The target is the flagellar assembly factor FliW from Chloroflexota.

Target sequence: MQRCDDPTVTLPAKEPSAMPNQLLERSLELTFPEGLVGYPEWSRFILEELPDGGPVAMLQSQDVEEISFLVTVPRLVCPSYAFDTPASVRQLLGLSAGQDPAALCMLVVRQDPLVITANLLGPLLYNPATGLAYQLVLSSSTYSAQHPVVPRGPGSRGD

Starting minibinder sequence: MSEYVWREVRLVFPKSDPNAEEKARLFTEVLKVMWSLLGVEVEDVEIEAEEDPDRVTYTIRFKIVRLQ

Co-folded model of the target and the binder:
Amino acid sequence: MQRCDDPTVTLPAKEPSAMPNQLLERSLELTFPEGLVGYPEWSRFILEELPDGGPVAMLQSQDVEEISFLVTVPRLVCPSYAFDTPASVRQLLGLSAGQDPAALCMLVVRQDPLVITANLLGPLLYNPATGLAYQLVLSSSTYSAQHPVVPRGPGSRGD
Amino acid sequence: MSEYVWREVRLVFPKSDPNAEEKARLFTEVLKVMWSLLGVEVEDVEIEAEEDPDRVTYTIRFKIVRLQ
């Protein structure tokens, strides 16, 4: 039962450049008290953004050094993306009344040919103020765990 | 105004990773796709590798043209 052609892009970005620009750190520690779906032991991550706020970030495990995930903002790949956050998850994240969590989705990358999909079924929710995070499964939705990411041509207005 | 900017990304791999170069190239292609969703087109890419005793670092420089 081996899927030989299902590569996960794992990018170990442990250290930023040793340049004197330490004041521009773009990392955030995230704690998933219940871990990731299927991996309750993977609870501590660093979210690392590209310089200048690029379209992807890396979620690097602090528990298992070789484990990392590419993530993006769900509405970048699915502009209509929306869901309700359960009250128990809001409480776990320490959200204030009316505050929405930040959301990320994992990207899965396959080669030959290059195929990128986004897991819109299992978004990663977090509260930047507390650093608490949770992977929510949208069981009652029609969102796909393998939502296609399609390049846009020049001049697209993008939604 | 200038229609070009350079962006730099560094990827660090253990020297024991036999697929580091392939992973760096794959990341480059992924980033091009994701930038296209923001209306950003990559015109050129320069990749440079630097090896240390324990690690290899790929510095990827993207020449970016903003789409309208």

All structures and effects described here are computed predictions, and none comes from an experiment.

Engagement of the target by the L67M variant is predicted to persist essentially unchanged. Binder position 67 lies in a loop near the C-terminus, where neither leucine nor methionine touches the target steadily. The pose shifts and binder Leu37 loses its contact with target Arg152, at no evident cost. The template, meaning the best design so far, remains the starting sequence.

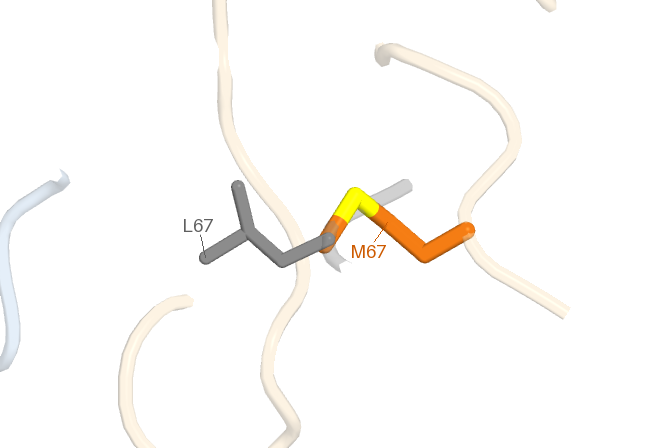
L67M, with the old binder laid onto the new pose, the old side chain in gray and the new one in orange; no target residue (blue in close-ups) is near enough to be drawn. The close-ups each come from a single predicted structure, whose polar contacts are dashed; the discussion ignores those that don't recur across predictions.

The interaction made by the V12T variant is predicted to lose strength against the template. Val12, in the binder's first strand, has no steady target contact. The similarly sized but more polar threonine meets target Pro16 in a shifted pose, while binder Phe27 comes away from target Val56. The new contact may be a poor exchange for that hydrophobic packing, and the mutation is set aside.

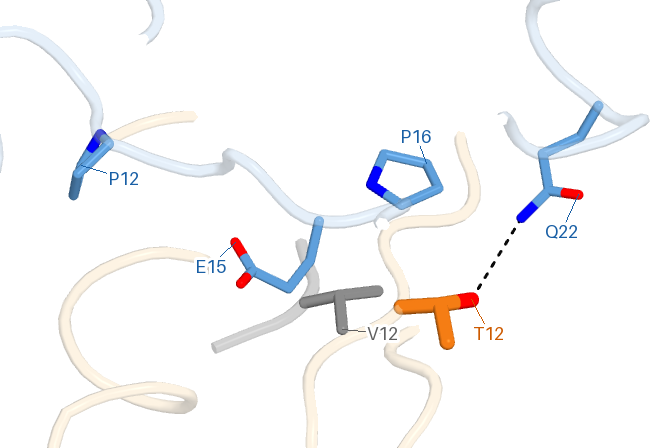
V12T, with target Pro12, Glu15, Pro16 and Gln22.

The V33A/M34Y variant is predicted to bind far more weakly than the template. Both positions lie in the binder's first helix. Val33 packs against target Ile116 and Pro151, whereas alanine reaches only Pro151. Tyr34 keeps the methionine's contacts with target Pro55, Val56 and Thr72, loses Leu107, adds Val77 and Val149, and hydrogen-bonds to Thr72. The pose shifts, bringing new contacts with target Met58, Gln60 and Glu65 but taking binder Leu37 and Leu38 off target Leu76. Either the smaller residue at 33 or the rigid ring at 34 could be responsible, and neither is kept.

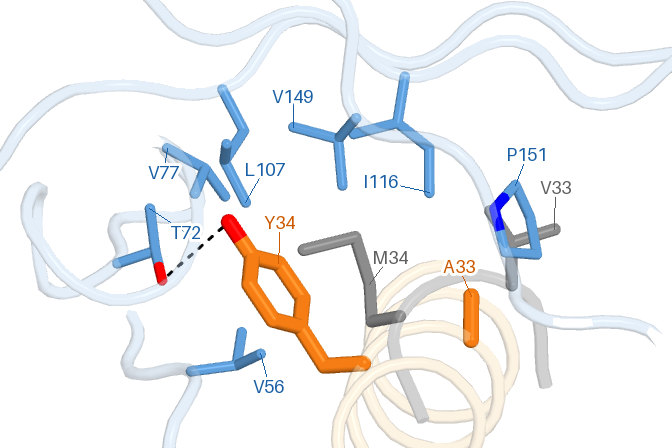
V33A/M34Y, with target Val56, Thr72, Val77, Leu107, Ile116, Val149 and Pro151.

Predicted engagement of the target by the D52T variant stays about the same. Binder Asp52 belongs to the third strand and has no steady contact with the target, nor does the threonine that replaces it. The pose moves, but the lost negative charge appears to matter little here. The template is unchanged.

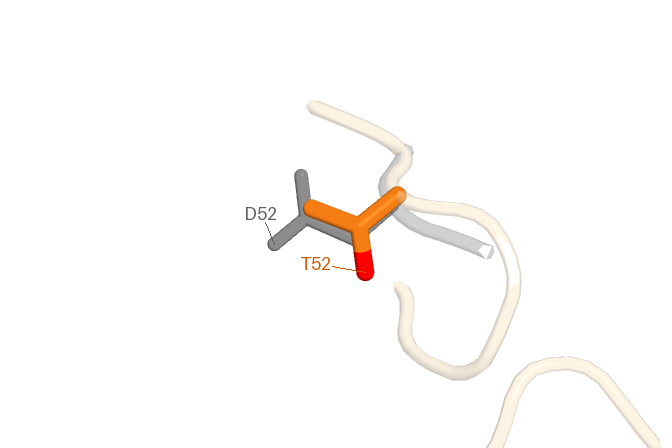
D52T, with the old binder laid onto the new pose and no target residue near enough to be drawn.

The modelled interaction made by the V30A variant gains strength over the template. Val30, in the binder's first helix, rests against target Val109 and Ile116, while alanine contacts Val56 instead. In the shifted pose, binder Phe13 packs against target Met58, and binder Pro14 and Ser16 meet target Glu65, the serine through a hydrogen bond. Binder Leu37 and Leu38 lose target Leu76. The smaller side chain plausibly lets the helix settle differently on this hydrophobic surface, bringing the first strand and its following loop into play. V30A becomes the template.

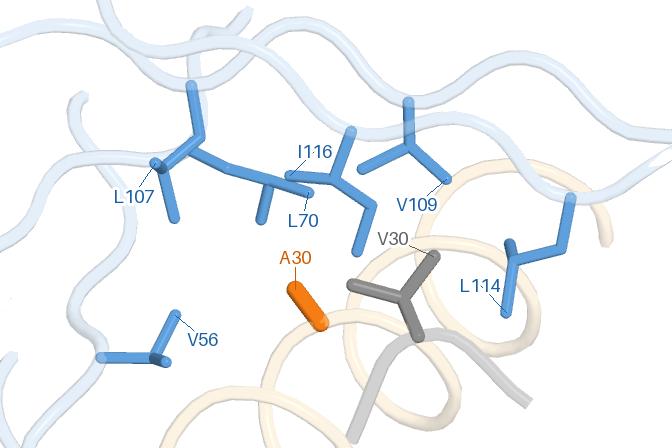
V30A, with target Val56, Leu70, Leu107, Val109, Leu114 and Ile116.

The V33L variant is expected to bind more weakly than the template. Leucine keeps the valine's contacts with target Ile116 and Pro151 and extends to Val149, and binder Leu37 also gains Pro151. However, the pose shifts and binder Ser36 loses its hydrogen bond to the backbone of target Arg152. The longer side chain may displace this end of the helix enough to outweigh the added packing. Val33 is retained.

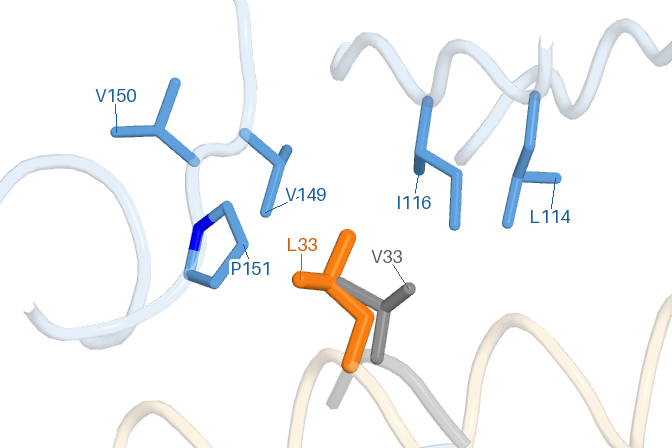
V33L, with target Leu114, Ile116, Val149, Val150 and Pro151.

Engagement of the target by the K23E variant wanes in the prediction. In the template, Lys23 of the binder's first helix hydrogen-bonds to target Gln60 and the backbone of Glu65, and lies against Ser68. Glutamate makes no steady contact. It cannot donate those hydrogen bonds, and its charge is probably unwelcome beside target Glu65 and Glu66. As the pose shifts, binder Phe13, Ser16 and Pro18 lose target Met58, Glu65 and Glu66, respectively. Renewed helix packing on target Val109 and Leu76 does not compensate, and Lys23 stays.

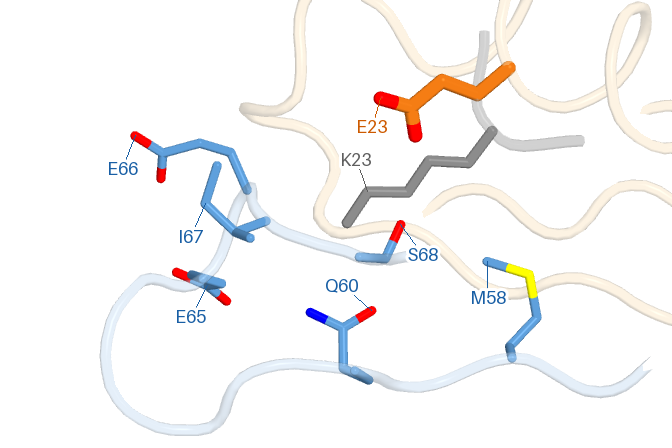
K23E, with target Met58, Gln60, Glu65, Glu66, Ile67 and Ser68.

The interaction made by the R25Y/L38R variant is computed to lose strength against the template. Both mutations fall in the binder's first helix. Arg25 hydrogen-bonds to target Gln111, whereas tyrosine has no steady partner. Arg38 packs against target Pro55 as the leucine does, but brings a charge to a nonpolar contact. The missing hydrogen bond, the added charge or both could account for the decline, and the pair is discarded.

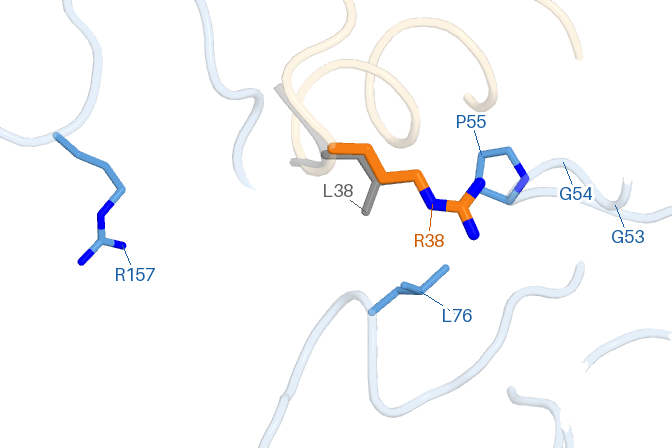
L38R from the R25Y/L38R variant, with target Gly53, Gly54, Pro55, Leu76 and Arg157.

The V12T/E46R variant is predicted to bind more strongly than the template. Unlike Val12, binder Thr12 forms a backbone hydrogen bond to target Glu48. Position 46, in the binder's third strand, has no steady contact as either glutamate or arginine. The pose shifts along the first strand: binder Arg10 gains a backbone hydrogen bond to target Glu49, and Val9 moves from target Leu50 to Glu49. Binder Arg7 trades its salt bridge with target Asp52 for a hydrogen bond to that residue's backbone, and binder Phe27 loses target Leu50.

This pattern suggests that the strand now pairs with the target's edge, perhaps helped by a more positive binder facing an acidic surface. V12T alone is unfavorable in the starting sequence, so the gain may depend on Ala30, Arg46 or the combination. Both mutations join V30A in the template.

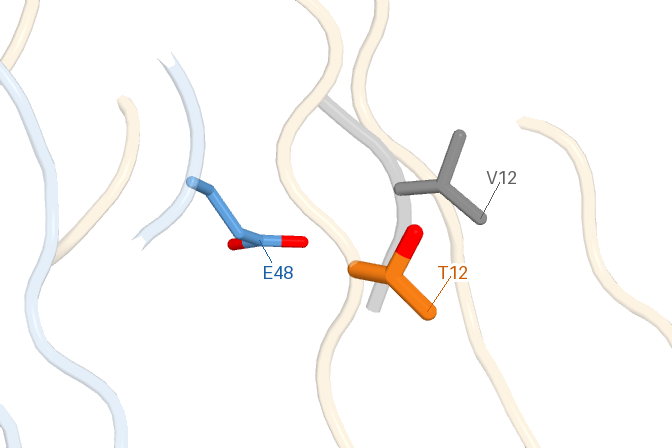
V12T from the V12T/E46R variant, with target Glu48.

Modelled engagement of the target by the V9L/L37N variant wanes sharply. In the binder's first strand, Leu9 contacts target Gly53 where the valine contacts Glu49. Late in the first helix, Leu37 packs against target Leu76 and Arg152 and makes a backbone hydrogen bond to the latter. Asparagine leaves Arg152, hydrogen-bonds to the backbone of Leu76, and lies against Leu76 and Pro79. The shifted pose adds packing on target Val77 but gives up contacts with Val56, Glu66 and Pro151. Because strand and helix change together, the loss cannot be assigned to one mutation, and neither is carried forward.

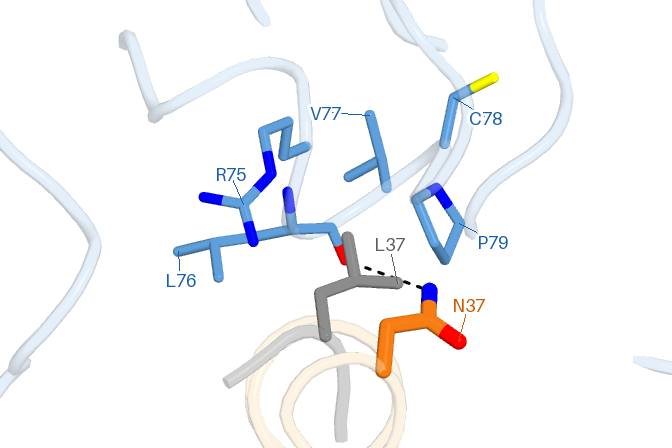
L37N from the V9L/L37N variant, with the old binder laid onto the new pose and target Arg75, Leu76, Val77, Cys78 and Pro79 drawn.

The predicted interaction made by the D17E/K23E variant loses much of the template's strength. Binder Asp17, in the loop before the first helix, only grazes target Glu65 and Glu66, and Lys23 now hydrogen-bonds to target Ser68 and the backbone of Glu66. Neither new glutamate holds a steady contact. The pose shifts, binder Val9 and Arg10 release target Glu49, and binder Arg7 returns to its salt bridge with target Asp52. The earlier K23E result implicates the lost lysine, although D17E may add to the penalty. The template stands.

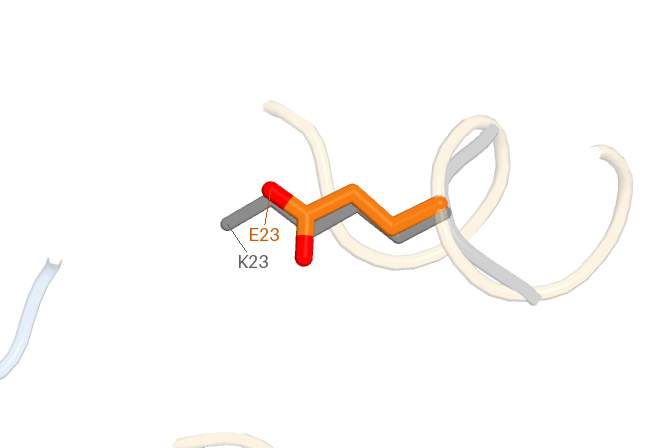
K23E from the D17E/K23E variant, with the old binder laid onto the new pose and no target residue near enough to be drawn.

The L37D variant is expected to bind more weakly than the template. Aspartate merely brushes target Leu76, Val150, Pro151 and Arg152, losing the leucine's packing and backbone hydrogen bond without forming a salt bridge to the arginine. Binder Met34 also exchanges target Leu76 and Leu107 for Val77, and Ala30 replaces Leu31 against target Val56. Together with the asparagine variant, this suggests that a short polar side chain suits this largely nonpolar site poorly. Leu37 is kept.

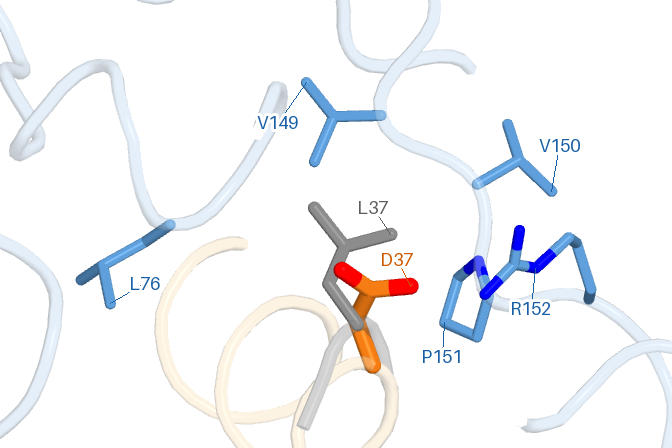
L37D, with target Leu76, Val149, Val150, Pro151 and Arg152.

Engagement of the target by the F27Y variant is predicted to wane greatly. Phe27, midway along the binder's first helix, lies against target Val56, Ala57, Met58 and Leu70. Tyrosine preserves this packing and adds a hydrogen bond to the backbone of Val56, so the local contacts alone do not explain the outcome. Elsewhere, binder Val9 and Arg10 lose target Glu49, and binder Arg7 loses the backbone of target Asp52. Accommodating a hydroxyl in this hydrophobic patch may come at the expense of the strand pairing. Phe27 remains.

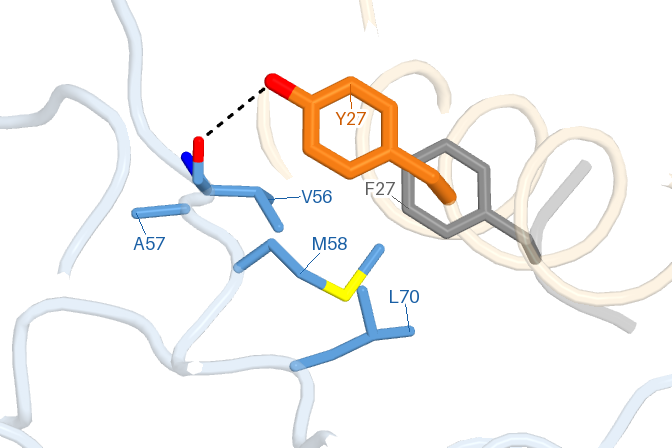
F27Y, with target Val56, Ala57, Met58 and Leu70.

The interaction made by the S16E variant keeps roughly the template's predicted strength. Ser16, in the binder's loop, hydrogen-bonds to target Glu65, whereas glutamate places a like charge close to it. The contacts do not show why this is tolerated, though a flexible, solvent-exposed loop could soften the repulsion. With no gain, the mutation is not adopted.

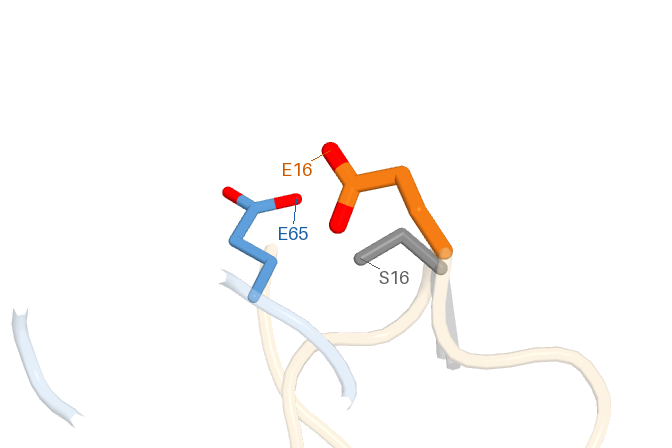
S16E, with target Glu65.

The W35Y variant is predicted to bind about as strongly as the template. Trp35, in the binder's first helix, covers target Gly54 and Pro55, and the smaller tyrosine retains only Pro55. Binder Ala30 and Leu31 gain target Val56 and Pro55, respectively, while Leu37 loses its backbone hydrogen bond to target Arg152. Either aromatic ring seems adequate against the proline, and the template keeps tryptophan.

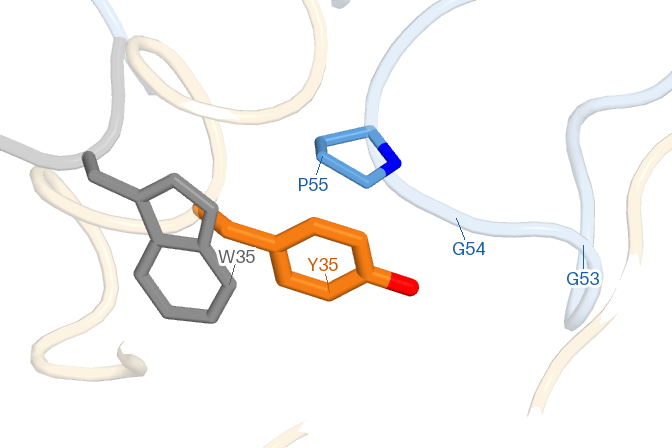
W35Y, with target Gly53, Gly54 and Pro55.

Computed engagement of the target by the M34A variant persists largely unchanged. Binder Met34 reaches target Pro55, Thr72, Leu76 and Leu107, while alanine touches only Pro55. Binder Leu37 picks up target Val77, which may partly compensate, but loses its backbone hydrogen bond to Arg152. Despite its broad packing, the methionine appears dispensable in this template. The mutation brings no improvement and is not carried forward.

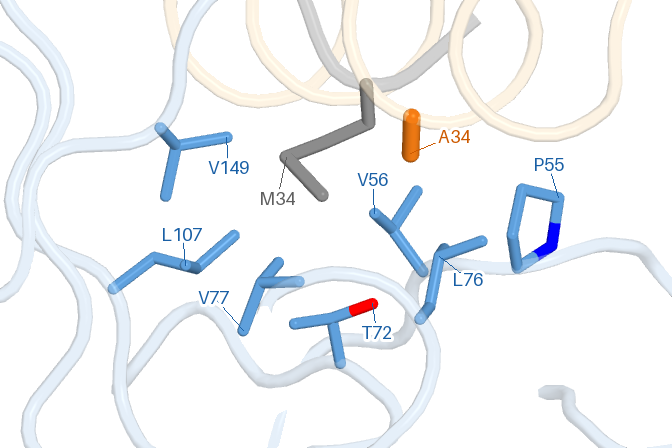
M34A, with target Pro55, Val56, Thr72, Leu76, Val77, Leu107 and Val149.

The best design overall is V12T/V30A/E46R, which is predicted to bind far more strongly than the starting design and has a confidently modelled interface.

Final sequence: MSEYVWREVRLTFPKSDPNAEEKARLFTEALKVMWSLLGVEVEDVRIEAEEDPDRVTYTIRFKIVRLQ

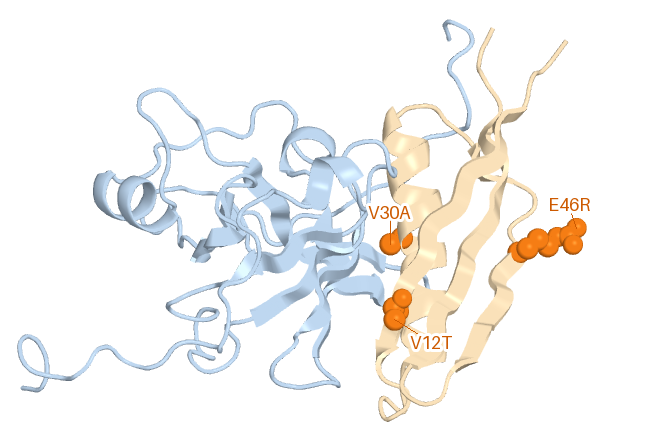
The final complex, with the target in pale blue, the binder in pale orange and the side chains that differ from the start as orange spheres.

The predictions favor a binder that lays a helix across the hydrophobic face of FliW and runs a strand beside target Glu48 and Glu49. On the helix, they favor phenylalanine at 27 against target Val56, Ala57, Met58 and Leu70, a small alanine at 30, valine at 33 against Ile116 and Pro151, and leucine at 37 against Leu76 and Arg152. Position 23 is best served by lysine, a positively charged hydrogen-bond donor beside target Glu65, Glu66 and Ser68. The strand binds through the backbone at binder positions 10 and 12, an arrangement that appears when Thr12 and Arg46 are introduced together on the Ala30 background.

The predictions disfavor an acid at binder position 23, a ring hydroxyl at 27, the longer leucine at 33 and a short polar residue at 37. They tolerate glutamate at 16, alanine at 34, tyrosine at 35, threonine at 52 and methionine at 67, each tested singly. An added hydrogen bond or hydrophobic contact does not by itself improve predicted binding, and appears to count for less than keeping the helix and strand seated together.